# Side-chain replacements in a minibinder against a Streptomyces SH3b domain-containing protein

This site posed a mixed chemical problem. A binder had to cover a nonpolar patch on the target's strands, accommodate the charged side chains beside it, and satisfy the backbone hydrogen-bonding groups of a loop near the C-terminus.

The target was an SH3b domain-containing protein from Streptomyces: MALTVALAGSGVVATTGTAQAAAKGCYVTASSAKLRSKPATSSTAVGIAYKNNRCSEKDVVIRGSHFWYKVKMTTGNAKGKTGWIREDLLHTSADDVGTCTPPC

The starting design was a 72-residue minibinder: SEILVPLKIILGNKIALILLYKDGTVEVRWSDGSKSYPFDKKNPKSFKDLPDSDKDIIEKQIKELKKEYGLQ

Co-folded model of the target and the binder:
Amino acid sequence: MALTVALAGSGVVATTGTAQAAAKGCYVTASSAKLRSKPATSSTAVGIAYKNNRCSEKDVVIRGSHFWYKVKMTTGNAKGKTGWIREDLLHTSADDVGTCTPPC
Amino acid sequence: SEILVPLKIILGNKIALILLYKDGTVEVRWSDGSKSYPFDKKNPKSFKDLPDSDKDIIEKQIKELKKEYGLQ
Repeated sequence: MALTVALAGSGVVATTGTAQAAAKGCYVTASSAKLRSKPATSSTAVGIAYKNNRCSEKDVVIRGSHFWYKVKMTTGNAKGKTGWIREDLLHTSADDVGTCTPPC
Repeated sequence: SEILVPLKIILGNKIALILLYKDGTVEVRWSDGSKSYPFDKKNPKSFKDLPDSDKDIIEKQIKELKKEYGLQ
């Protein structure tokens, strides 16, 4: 019955049929993302997270035209580290709710 | 407290970021770096000074967001 487990692939069939790629919550979407000491690209990197590493959102600020998220990594080699990552390197809960452009 | 959800609002040439926290508190952060606290009487000035239309939009979105996440 090894073929049944692999071919029945209940995880494979359900995953391919229902998984649209849009997982919810906080995770890295770029190949890599530096965790920064401050919400600025000029600040010291305190760690590096990688694509699909998950996170906990601790804070968010606006700097210029970019949002910066203070995150604590919950998976990957940077697990347990906290730092600032620019929003274009992440999927966050903000992406789950969308943007209000009035009228809304 | 931990952020439950941020919500971005585009208000012409400025951006408001509503932060709803898991404990039900709300903070609004602005693209100029300022902060507003629409339900905290200790910090009313920055929210009070906004145009009424901006305040109405923000208050409506906060209400709807709290309802969506089961907070009141």

All structures here were predicted, and every verdict on binding came from scoring those modelled interfaces, with nothing measured.

In the starting model, the binder's first strand ran along target S93, A94 and V97 and paired with the backbone of target C100. Its second strand covered the nonpolar patch of target V60, I62 and F67. Each candidate was made from the baseline, meaning the best design so far, and compared with it.

## L17F and L19V

The first candidate combined L17F and L19V on the binder's second strand, and it ranked far lower. Binder L17 had rested against target V60, I62 and F67, with L19 also touching V60. No reliable bound arrangement emerged, so the new contacts were unknown. Enlarging one side chain while shortening its neighbour may have spoiled the fit, but neither could be blamed separately.

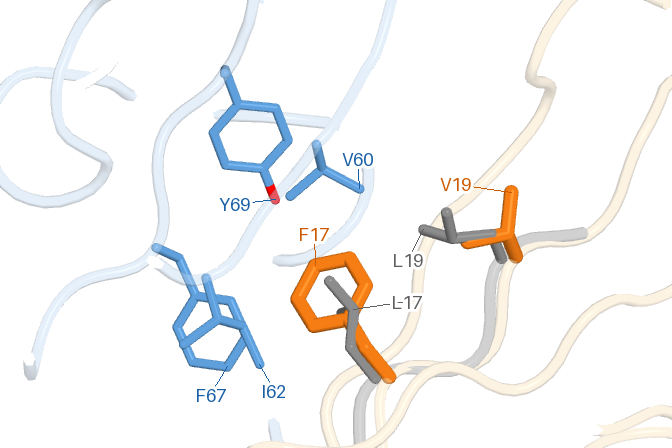
L17F and L19V near target V60, I62, F67 and Y69, with old side chains in gray, new ones in orange and target residues in blue. The close-ups each come from a single predicted structure, whose polar contacts are dashed; a bond that most other predictions lack is treated as absent in the text.

## R29M

With R29M on the third strand, predicted binding was weaker. The arginine had formed a salt bridge with target D59 and a hydrogen bond to the backbone of target V60. Methionine is long and flexible but can reproduce neither interaction. That loss was a plausible cause in this background, although the candidate's position on the target was too uncertain to confirm it.

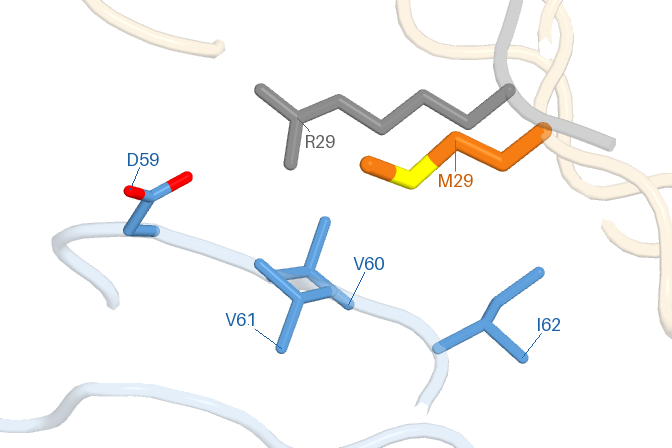
R29M beside target D59, V60, V61 and I62.

## L17P

The second-strand replacement L17P was far inferior by the score. It removed the leucine that had covered target V60, I62 and F67, and it yielded no trustworthy complex. Proline lacks a backbone NH and restricts backbone geometry, so it may have disturbed the binder's sheet as well as the packing.

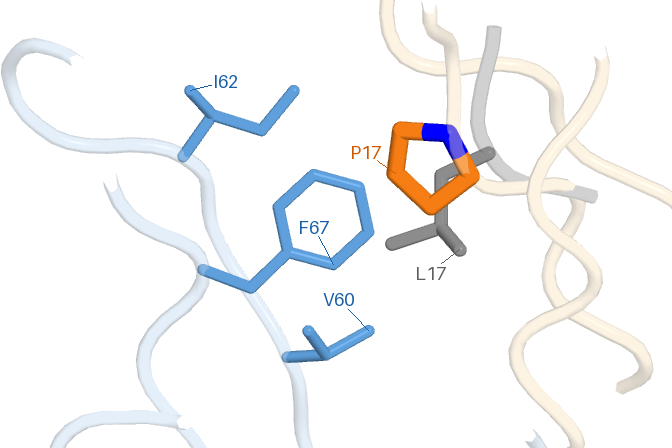
L17P with target V60, I62 and F67.

## V5F and R29W

Pairing V5F on the first strand with R29W on the third made predicted binding much weaker. Binder V5 had sat against target S93 and V97, while R29 had supplied the polar links to target D59 and V60. The aromatic rings could not be placed with confidence. Crowding, loss of the salt bridge, or both could have been responsible.

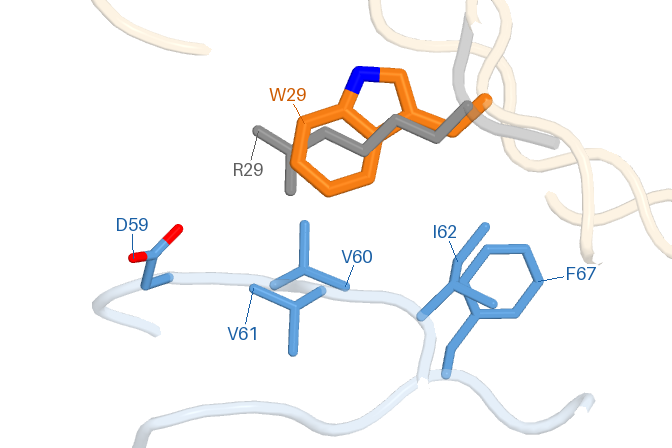
R29W near target D59, V60, I62 and F67.

## V5S

V5S, tried alone, ranked far below the baseline. Valine had offered a compact nonpolar surface to target S93 and V97, and its branched shape suits a strand. Serine is smaller and polar, so it probably gave up some of both advantages, though there was no dependable model to inspect.

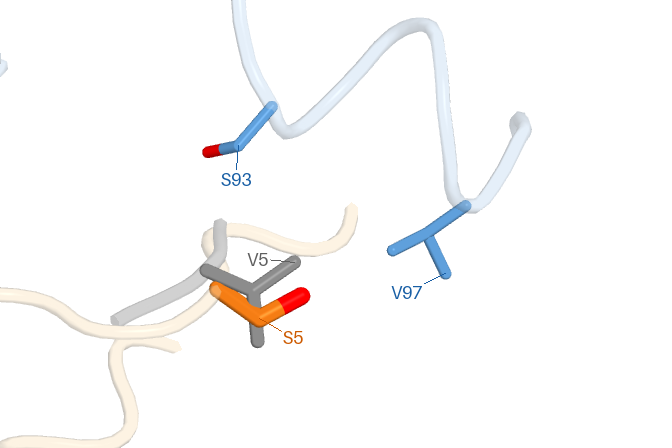
V5S next to target S93 and V97.

## I10M

Predicted binding was much weaker after I10M, further along the first strand. The isoleucine had lain against target T99 and T101 while its backbone hydrogen-bonded to that of target C100. Methionine can make the same backbone bond, but its flexible, unbranched side chain may have held the strand less firmly in register. The binding mode remained unresolved.

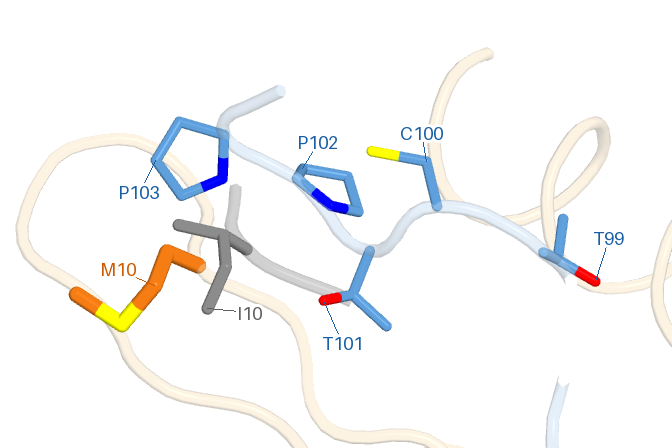
I10M alongside target residues T99 through P103.

## I9Y and R29Y

The candidate carrying I9Y and R29Y ranked much lower. Binder I9, on the first strand, had contacted target C100 and P102, and binder R29 had paired with target D59. The prediction did not settle on a convincing complex. Added bulk at the strand pairing and the missing positive charge were both possible causes.

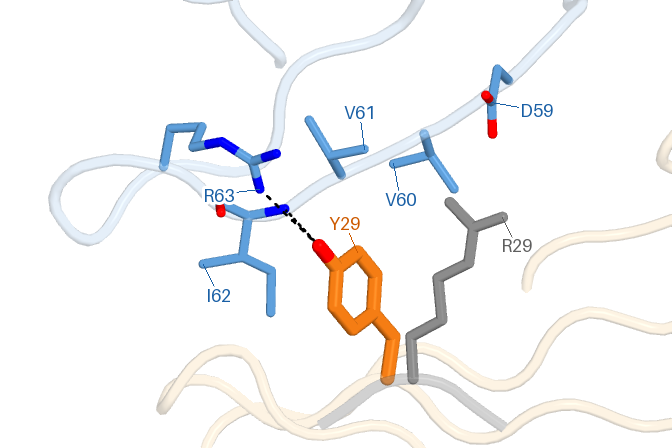
R29Y alongside target residues D59 through R63.

## I3E and Q61F

I3E in the binder's N-terminal loop, together with Q61F in its helix, proved far inferior by the score. I3 had leaned on target K58 and D59, and Q61 on target C100. Glutamate might have been repelled by D59, or phenylalanine might have fitted poorly near C100, but no credible pose was available to check. The starting design was still the baseline.

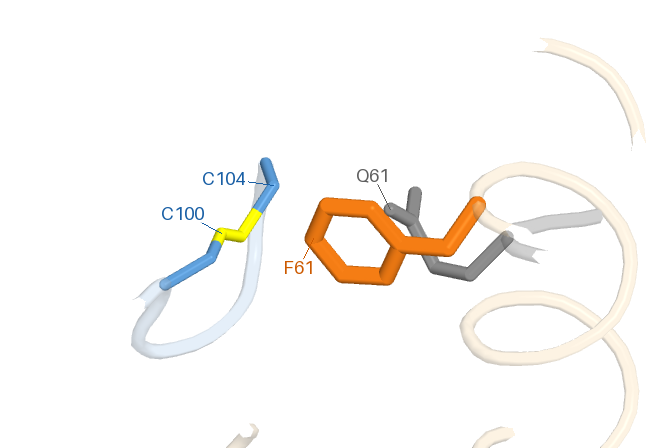
Q61F near target C100 and C104.

## I3F

I3F in the N-terminal loop made predicted binding stronger. Where isoleucine had touched target K58 and D59, phenylalanine also reached E57 and V60. Charged residues have nonpolar carbon atoms along their stems, and the broad ring probably covered these better without introducing a charge. I3F was carried forward.

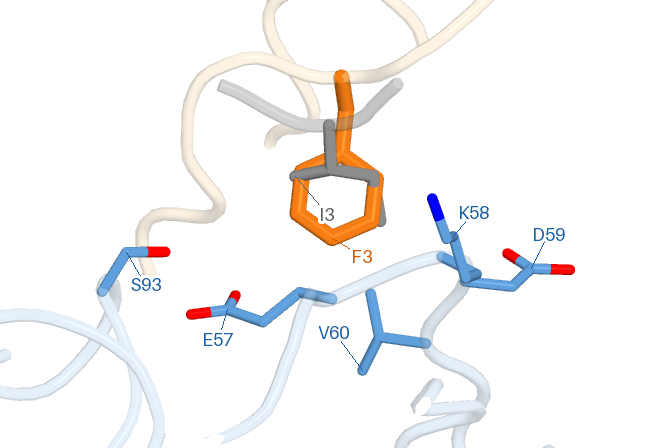
I3F with target E57, K58, D59, V60 and S93.

## P6V

Added to that baseline, P6V on the first strand ranked higher. Proline had packed against target Y69, S93 and A94. Valine kept the contacts with Y69 and A94 and made a backbone hydrogen bond to S93. Replacing proline frees a backbone NH, which offered a likely explanation for the gain.

Elsewhere, binder E2 gained a hydrogen bond to target S56, while binder K8 lost a salt bridge that it had made with target E87 in the preceding model. P6V joined I3F in the baseline.

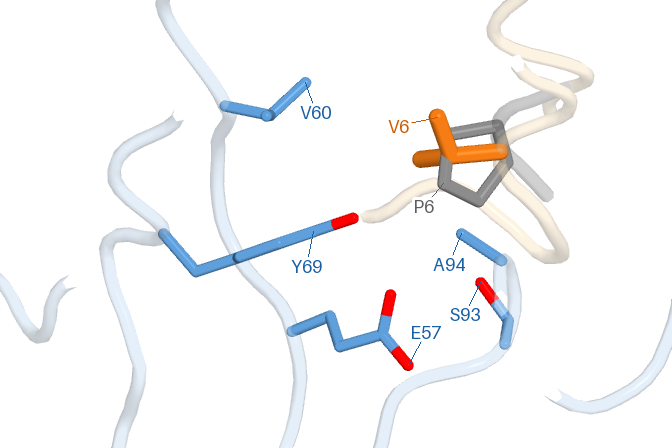
P6V among target E57, V60, Y69, S93 and A94.

## Q61I

The helix replacement Q61I left predicted binding much weaker. Isoleucine touched target C100, just as glutamine had. Around it, binder L7 gained contact with C100 and binder L11 with target P102, while binder I9 lost C100 and the bond from binder E2 to target S56 disappeared. These shifts suggested some repacking but did not explain so large a drop.

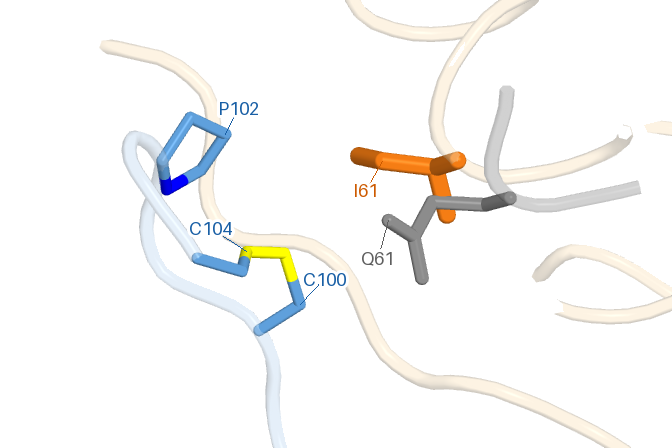
Q61I beside target C100, P102 and C104.

## F3W

F3W enlarged the ring in the binder's loop, and the candidate ranked far lower. In the current baseline, F3 contacted target E57, K58, D59, V60 and Y69. Tryptophan retained all of these and added a hydrogen bond to E57.

However, binder V5, L19 and S31 lost their respective contacts with target S93, V60 and I62. The larger ring may have shifted the sheet, gaining a local bond at the expense of packing elsewhere. Phenylalanine stayed.

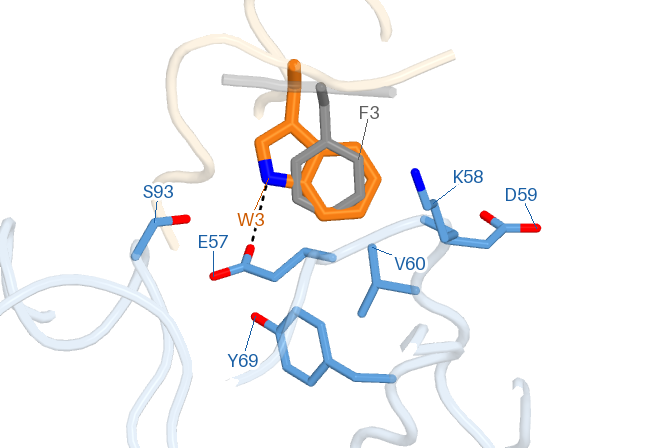
F3W with target E57, K58, D59, V60 and Y69.

## L19Y

By the score, L19Y on the second strand was far inferior. Leucine had made a simple aliphatic contact with target V60, whereas the tyrosine variant could not be reliably positioned. Its longer ring and hydroxyl group may have been hard to accommodate against that nonpolar surface.

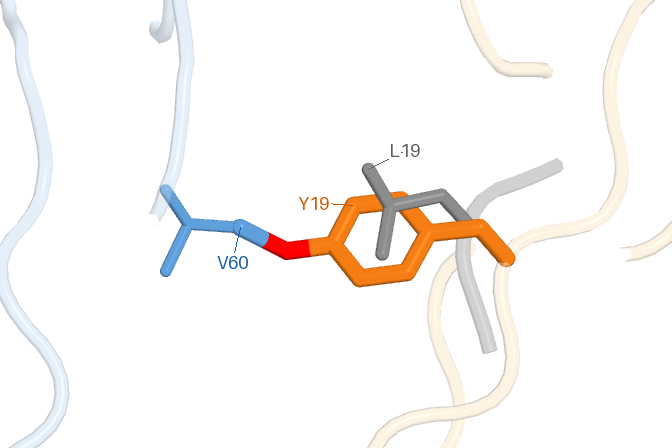
L19Y and target V60.

## K8R and L17K

Together, K8R on the first strand and L17K on the second gave much weaker predicted binding. Binder K8 had contacted target F67 and T99 and paired with the backbone of C100, while binder L17 had covered the nonpolar patch. The new contacts could not be assigned. Burying a lysine charge against target V60, I62 and F67 would be costly, but the arginine could also have contributed.

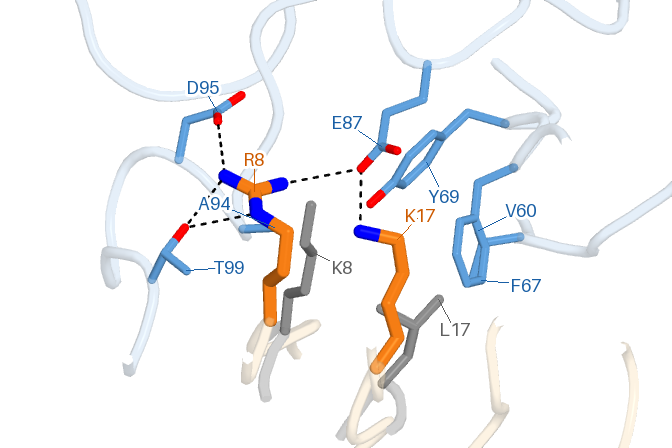
K8R and L17K near target V60, F67, Y69, E87 and T99.

## I15W and R29M

Combining I15W on the second strand with R29M on the third produced a candidate that was superior by the score. Binder I15 had touched only target F67, whereas tryptophan spread across I62, S65 and F67. Methionine exchanged the arginine's polar links for packing against target V60. Binder L11 also gained target P102, while binder E2, F3 and K8 lost their respective contacts with target S56, V60 and F67.

Wider nonpolar coverage plausibly outweighed the lost salt bridge. R29M alone had ranked lower, but on an earlier baseline, and I15W was never tried alone, so the gain could be credited only to the pair. Both were carried forward.

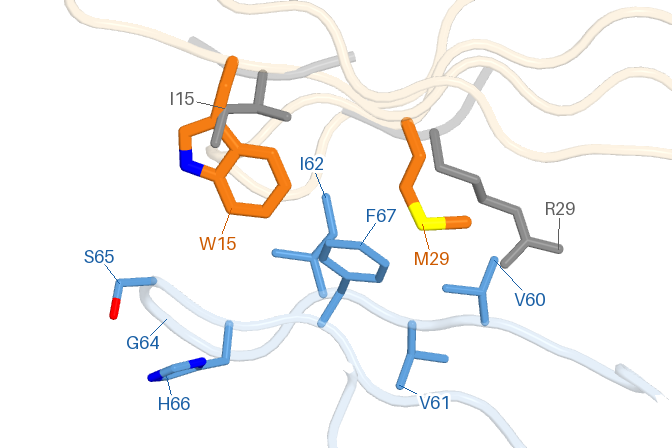
I15W and R29M with target V60, I62, S65 and F67.

## G33N and K42N

G33N on the fourth strand and K42N in a loop together ranked lower. Neither original residue had been in consistent contact with the target. Afterwards, binder N33 only grazed target S65, N42 still had no lasting contact, and binder I10 gained target T101. The contacts did not account for the decline, and neither replacement was kept.

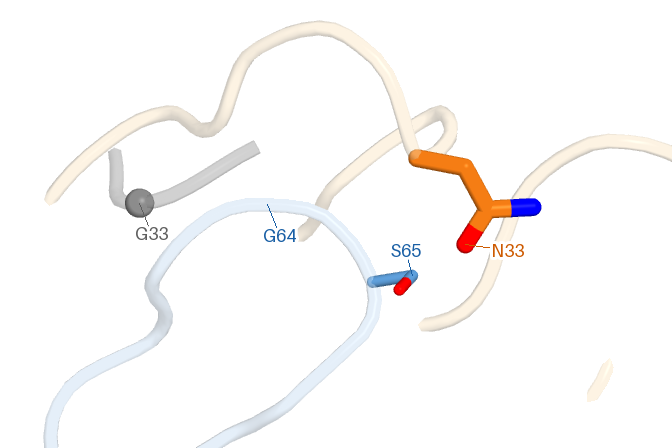
G33N near target G64 and S65, with the old binder laid onto the new pose.

## The resulting design: I3F, P6V, I15W and R29M

The best design overall carried these four replacements, ranked far higher than the start and had a confidently predicted interface.

Its sequence was: SEFLVVLKIILGNKWALILLYKDGTVEVMWSDGSKSYPFDKKNPKSFKDLPDSDKDIIEKQIKELKKEYGLQ

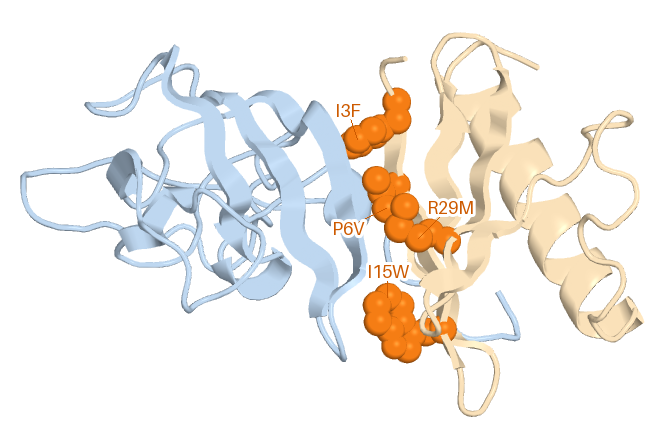
The whole final complex, with the target in pale blue, the binder in pale orange and side chains that differ from the start as orange spheres.

## What the predictions favored at this target

The predictions favored an extended first strand with its backbone available for hydrogen bonding. Binder V6 bonded to target S93, and binder K8 and I10 paired with target C100. Branched nonpolar side chains suited binder positions 5, 6, 9 and 10. The binder's helix supported this region, with I57 against target P102, K60 bonded to the backbone of target C104, and Q61 against target C100 and C104.

Over target V60, I62 and F67, the preferred binder surface was nonpolar, with leucines at 17 and 19 and tryptophan at 15 paired with methionine at 29. Beside target E57, K58 and D59, phenylalanine was the best residue tried at binder position 3.

The single replacements to avoid were tryptophan at 3, serine at 5, methionine at 10, proline at 17, tyrosine at 19 and isoleucine at 61. Giving up binder R29 without other changes was also disfavored, and new charges at 3 or 17 were suspect, although tested only in pairs. Overall, the models favored added bulk only at particular positions, with the backbone pairing and the leucine contacts kept in place.